# Mutations in a minibinder directed at endoribonuclease YbeY

The target was endoribonuclease YbeY from Anaerolineaceae.

Target sequence: MIEIMIPSTFKTKMHEKLFKNRAISAYHYLDLDKNVVTVKICADDEMRSLNKTYRGIDQSTDVLSFNLDFTEPQSDKSYLGDIVISLPTAQIQADEHHQPLENEMIYLLIHGLLHLMGYDHQTVDQEQEMAALQEKIFNQVIEKEHE

Starting minibinder sequence: NKKVSDETIDKWFEKLKEIAKEVVEKGLDPNGDFDFSGFDFSGASPKLKFKFIRMFEIYIPYIAEALKLDKEAMKEELEKLKEELKKNVKKLLQ

In silico complex, binder last:
């Protein structure tokens, strides 16, 4: 199951239904049906606090993922982890990339999902492999919505 | 080589029950922010401490629901949750 948490103050600032449908598509594409993932949309002040606590960096960022990898209570599903996306930072990046916000948002979510699955960018080869897969999934997800 | 004793996990579970009791009694959001400063994390790294806290936050709603059950069902469910917590702590330590 993939659970999407969007604060009410952000529901008028993004296409909530489109993002949820695309997130479900990416989740299924990656064969994550036995995993629980939580996705939260937040502001920069919350992201800065989380990044300071988790990584020791007192700055906001676009996406942060917490791999937890334990069994969900009263379930046989693995709680894979959490993904947090800053909407304000995503908006800035979407503008810089000349992309709709909704495309940037799902691009960041896919990046977070790949990190939770154990993809890494410690080497140039690992970084290229992860980026190529991220692009492939992104294109599949946005193409599906036009069909 | 980090180790967390069953006695430490038992103490954690008692504190989680205290938090969940307040959730039920005061009608608080079971997914709200809670204070974990009173927990003894036995010198865990910042990342490991964060993982334990996230796991505790996920358990609070389940413990709160268990506290609403009849006495015998409540005892059975709380013991089940505690044993699951012990298993999950061991997974996070690997």

Every structure and outcome described here is a computed prediction, and none rests on a binding measurement.

## 1. L to Q at position 48

The first candidate changed L to Q at position 48, in the binder's second helix, and predicted affinity stayed about the same. Neither leucine nor glutamine made a lasting contact with the target, which probably explains why a polar side chain could replace a hydrophobic one. The starting design remained the reference, the best design so far and the basis for the next candidate.

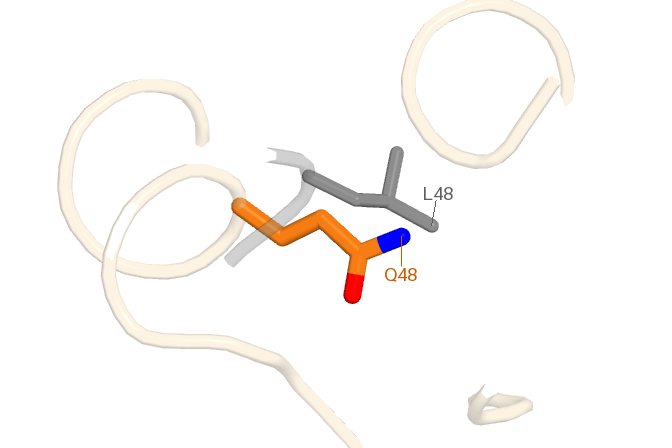
L to Q at binder position 48, with the old side chain in gray and the new one in orange; target residues, blue in these close-ups, are too distant to appear here. The close-ups each come from a single predicted structure, whose polar contacts are dashed; some don't hold up in repeat predictions, and the text doesn't count them.

## 2. Y to V at position 59

With Y to V at position 59, also in the second helix, the modelled interface deteriorated. The tyrosine had rested against P73 in a target loop, whereas the shorter valine only grazed it. Binder E84 came to lie against that proline, but binder I58 lost touch with it, and binder K91 lost its hydrogen bond to target T71. Aromatic rings pair well with proline, and valine probably lacked the reach and flat surface to substitute. The mutation was dropped.

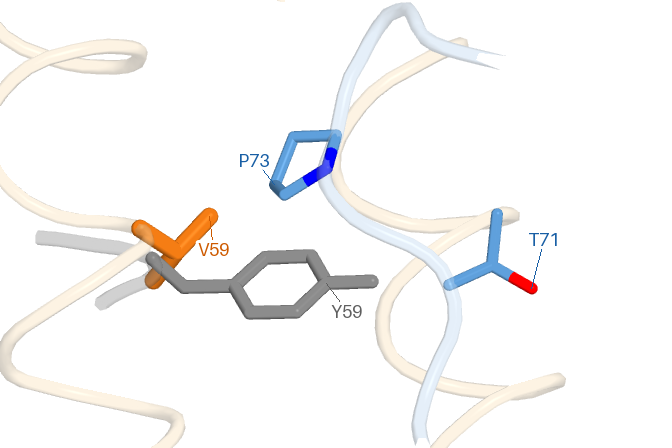
Y to V at binder position 59, with target T71 and P73.

## 3. Y to V at position 62, E to V at position 84 and N to M at position 88

This candidate combined Y to V at position 62, in the second helix, with E to V at position 84 and N to M at position 88, in the third. Together they were expected to reduce affinity greatly, and the binder could no longer be placed reliably on the target.

In the reference, binder Y62 had leaned on target P73, and binder E84 had made a hydrogen bond to the backbone of target Q74. Binder N88 had nestled against target F70 and T71 while bonding to the T71 backbone. Valine and methionine side chains are poor substitutes for such polar partners, but the loss could not be assigned to any single mutation. None was kept.

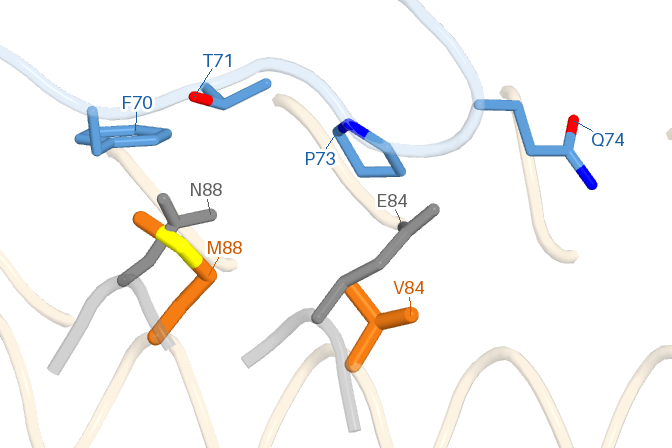
N to M at binder position 88 and E to V at position 84, with target F70, T71, P73 and Q74.

## 4. K to Y at position 91

Changing K to Y at position 91, near the end of the third helix, was expected to reduce affinity. The lysine had donated a hydrogen bond to target T71, while the candidate's binding geometry was too uncertain to assign contacts to the tyrosine. A rigid ring may have been less able than a flexible, amine-tipped chain to find a partner on this loop. Lysine was retained.

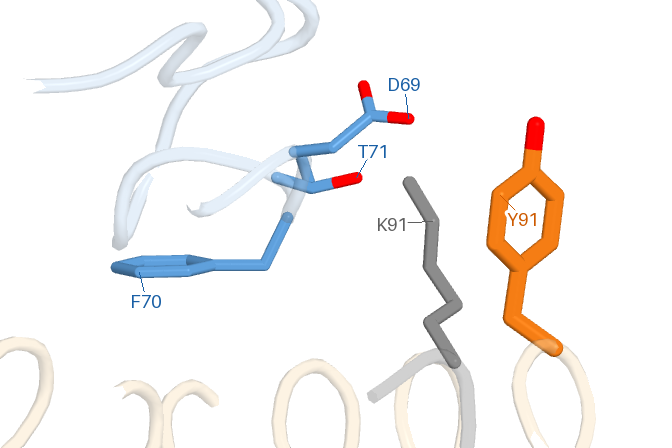
K to Y at binder position 91, with the candidate overlaid on the earlier design's pose beside target D69, F70 and T71.

## 5. K to E at position 47

K to E at position 47, in the second helix, left the modelled interface about as good as before. The lysine had only brushed Y54 on a target helix, and the glutamate lay more fully against it. Meanwhile, binder F50 lost contact with target T53. These shifts may have offset each other, and the tolerance of a charge reversal suggested that charge mattered little here. The reference stood.

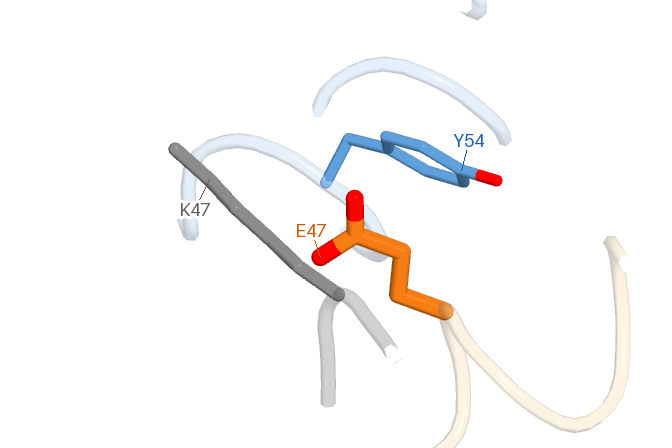
K to E at binder position 47, with target Y54.

## 6. R to I at position 54

The modelled interface deteriorated on changing R to I at position 54, in the second helix. The arginine had lain along target L68, donated a hydrogen bond to target Y79 and formed a salt bridge with D82 on a target strand. Isoleucine offers a hydrophobic surface but has neither the charge nor the donor groups for those polar interactions. Their absence plausibly explained why no dependable binding arrangement emerged. Arginine stayed in place.

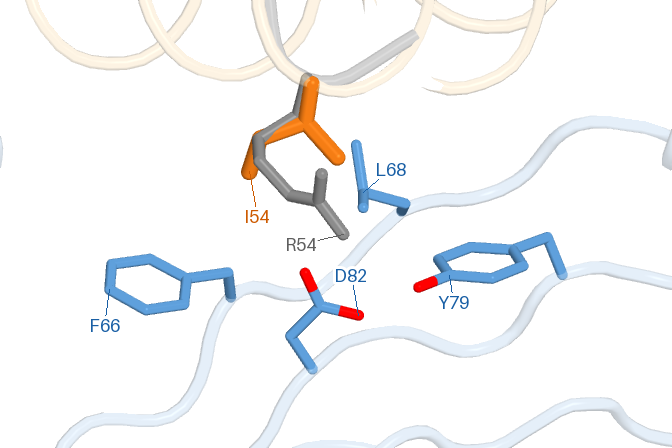
R to I at binder position 54, with target F66, L68, Y79 and D82.

## 7. N to I at position 88

On its own, N to I at position 88 was expected to reduce affinity sharply, and it left the binder's placement uncertain. Asparagine had combined close contact with target F70 and T71 with a hydrogen bond to the T71 backbone. Isoleucine is similar in size but has no amide, which suggested that filling the space was not enough. The mutation was not carried forward.

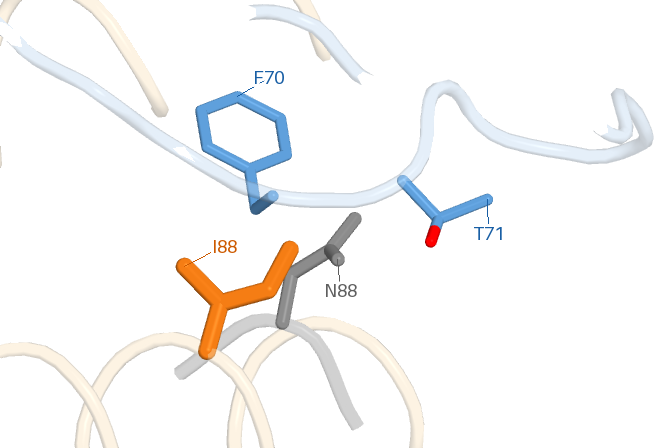
N to I at binder position 88, with target F70 and T71.

## 8. N to F at position 88

N to F at position 88 made the modelled interface deteriorate severely. An aromatic ring might in principle have paired with target F70, but no trustworthy arrangement of the complex was obtained. Like isoleucine and methionine, phenylalanine could not reproduce the amide's bond to the backbone of target T71, a likely common cause of the losses. The starting design was still the reference.

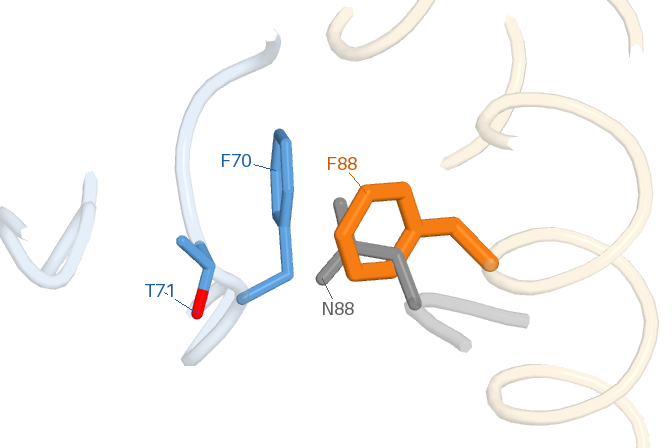
N to F at binder position 88, with target F70 and T71.

## 9. L to Y at position 92

Changing L to Y at position 92, near the end of the third helix, was expected to enhance affinity. Leucine had scarcely reached target L68 and F70. Tyrosine settled against both and formed a hydrogen bond to the L68 backbone. Binder K91 exchanged its bond to target T71 for one to the backbone of target D69, and binder F50 lost contact with target T53.

Tyrosine probably suited this stretch of loop because its ring could cover hydrophobic side chains while its hydroxyl reached an exposed backbone group. This candidate became the reference.

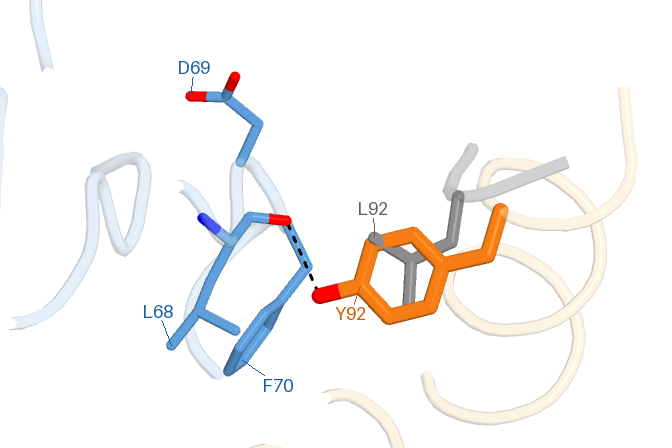
L to Y at binder position 92, with target L68, D69 and F70.

## 10. K to E at position 71

For K to E at position 71, in the binder's third helix, predicted affinity fell steeply and the docking geometry became unreliable. The lysine had made no persistent contact with the target, so the contacts did not explain the result. The charge reversal might have disturbed the binder's own structure or its long-range electrostatics with the target. The mutation was discarded.

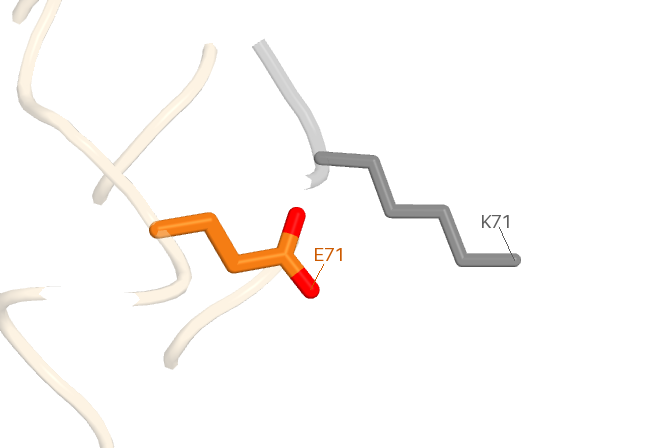
K to E at binder position 71, with the candidate overlaid on the earlier design's pose and no target residue near enough to draw.

## 11. M to S at position 74, E to T at position 77 and K to A at position 87

The next candidate carried M to S at position 74, E to T at position 77 and K to A at position 87, all in the third helix, and the modelled interface improved. Binder positions 74 and 87 had no stable contact with the target before or after. Binder E77 had made a hydrogen bond to target Q74, which the shorter threonine hardly reached. A bond that the reference made from binder K51 to the backbone of target N67 also disappeared.

The contacts therefore did not account for the gain, and no single mutation could be credited. All three passed into the new reference.

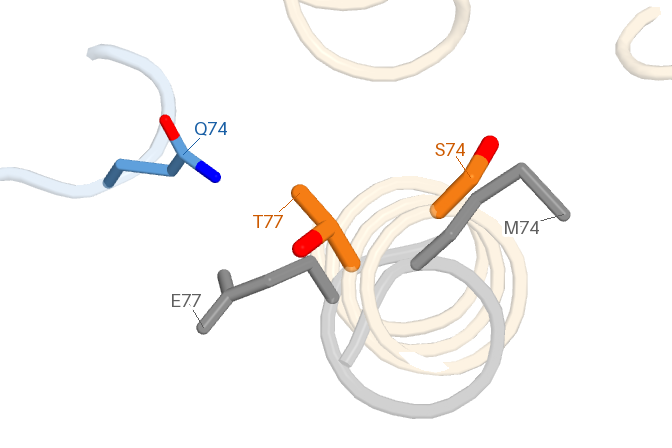
E to T at binder position 77 and M to S at position 74, with target Q74.

## 12. I to L at position 58

I to L at position 58, in the second helix, was expected to reduce affinity. Isoleucine had fitted among target F70, P73 and Y79. Leucine kept the aromatic neighbours but lost the proline, while binder R54 made closer contact with target D82. Because leucine is the same size as isoleucine but branches farther from the backbone, shape was the likely cause. The reference was unchanged.

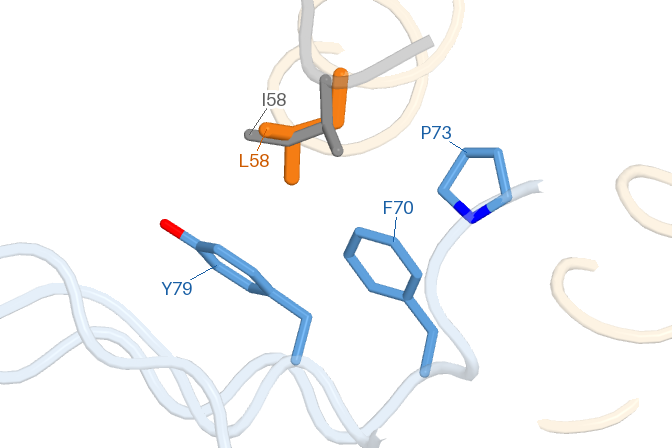
I to L at binder position 58, with target F70, P73 and Y79.

## 13. I to V at position 58

With I to V at position 58, the modelled interface improved. Valine preserved the contacts with target F70, P73 and Y79. Nearby, binder Y62 gained a hydrogen bond to target E72 and now lay against both E72 and Q74.

Valine shares isoleucine's branch at the beta carbon but is one carbon smaller. It may thus have kept the fit that leucine lacked while letting the target loop draw closer to binder Y62. This candidate became the reference.

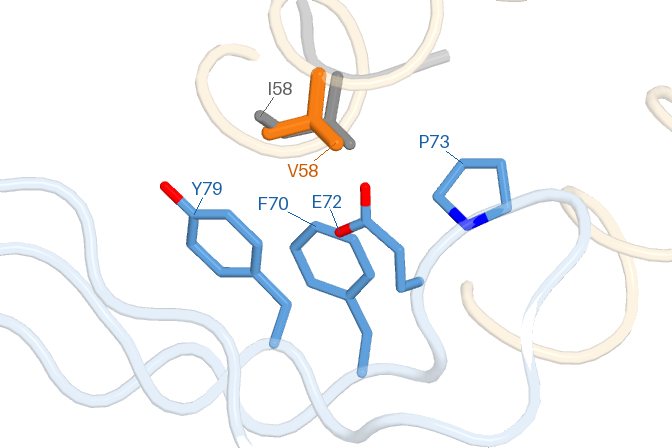
I to V at binder position 58, with target F70, E72, P73 and Y79.

## 14. Y to S at position 62, K to N at position 80 and N to F at position 88

Combining Y to S at position 62, K to N at position 80 and N to F at position 88 was expected to reduce affinity greatly. Serine still touched target P73 but lost the tyrosine's hydrogen bond to target E72 and its contact with E72 and Q74. Binder position 80, in the third helix, stayed clear of the target. Phenylalanine lay against target F70 and T71 without the asparagine's bond to the T71 backbone.

New contacts from binder Y59 to target F70 and from binder L81 to target P73 evidently did not compensate. The phenylalanine had already been very damaging alone in an earlier reference and probably contributed again, while the serine's share remained unknown. None of these mutations was kept.

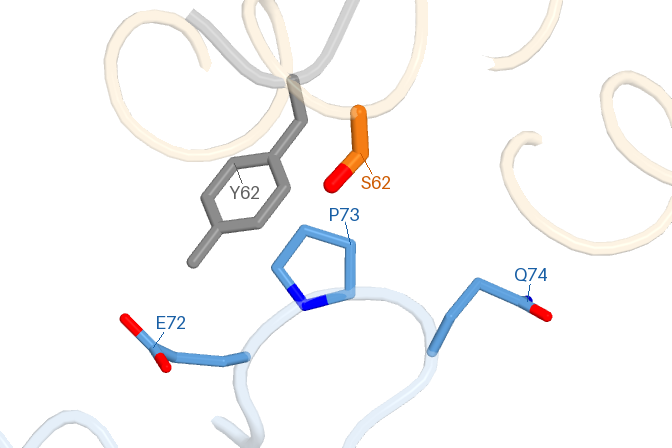
Y to S at binder position 62, with target E72, P73 and Q74.

## 15. A to V at position 64

Predicted affinity was essentially unaffected by A to V at position 64, in the second helix. Neither residue engaged the target, and the binder apparently accommodated the added bulk. The reference kept its alanine.

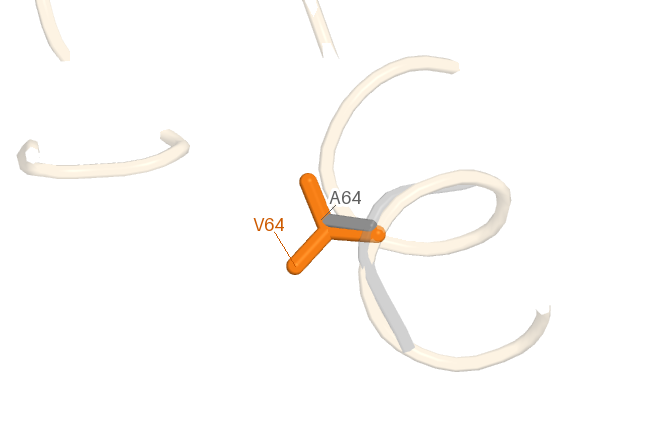
A to V at binder position 64, with no target residue near enough to draw.

## What the predictions favored against YbeY

The best design was candidate 13, which carried V58, S74, T77, A87 and Y92. Its interface was modelled with confidence, and it was expected to bind much more strongly than the starting design.

Final minibinder sequence: NKKVSDETIDKWFEKLKEIAKEVVEKGLDPNGDFDFSGFDFSGASPKLKFKFIRMFEVYIPYIAEALKLDKEASKETLEKLKEELKANVKKYLQ

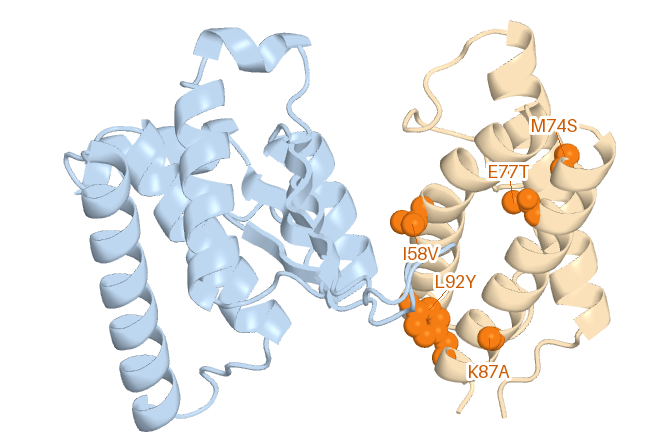
The final complex, with the target in pale blue, the binder in pale orange and the side chains that differ from the start as orange spheres.

The predictions favored a binder that held the target loop from L68 to Q74 with its second and third helices. On the second helix, position 58 called for a compact, beta-branched hydrophobic residue among target F70, P73 and Y79, with valine preferred. Tyrosines at binder positions 59 and 62 covered target P73, and the latter also bonded to target E72, although position 62 was never varied alone. Position 54 favored arginine, which could reach target Y79 and D82. Binder F50, K51, M55 and L81 supplied further packing but were not tested.

On the third helix, the predictions favored side chains able to form hydrogen bonds with the loop's backbone: asparagine at binder position 88 for target T71, lysine at 91 for target D69 and tyrosine at 92 for target L68. Binder E84 bonded likewise to target Q74, though its contribution was not isolated.

The substitutions tried at binder positions 47, 48 and 64 made little difference. The predictions argued most strongly against hydrophobic replacements for binder N88 and, for reasons the contacts did not reveal, glutamate at position 71. They also disfavored isoleucine at 54, leucine at 58, valine at 59 and tyrosine at 91. Hydrophobic surface served best where it matched the loop's shape and preserved or added a hydrogen bond to it.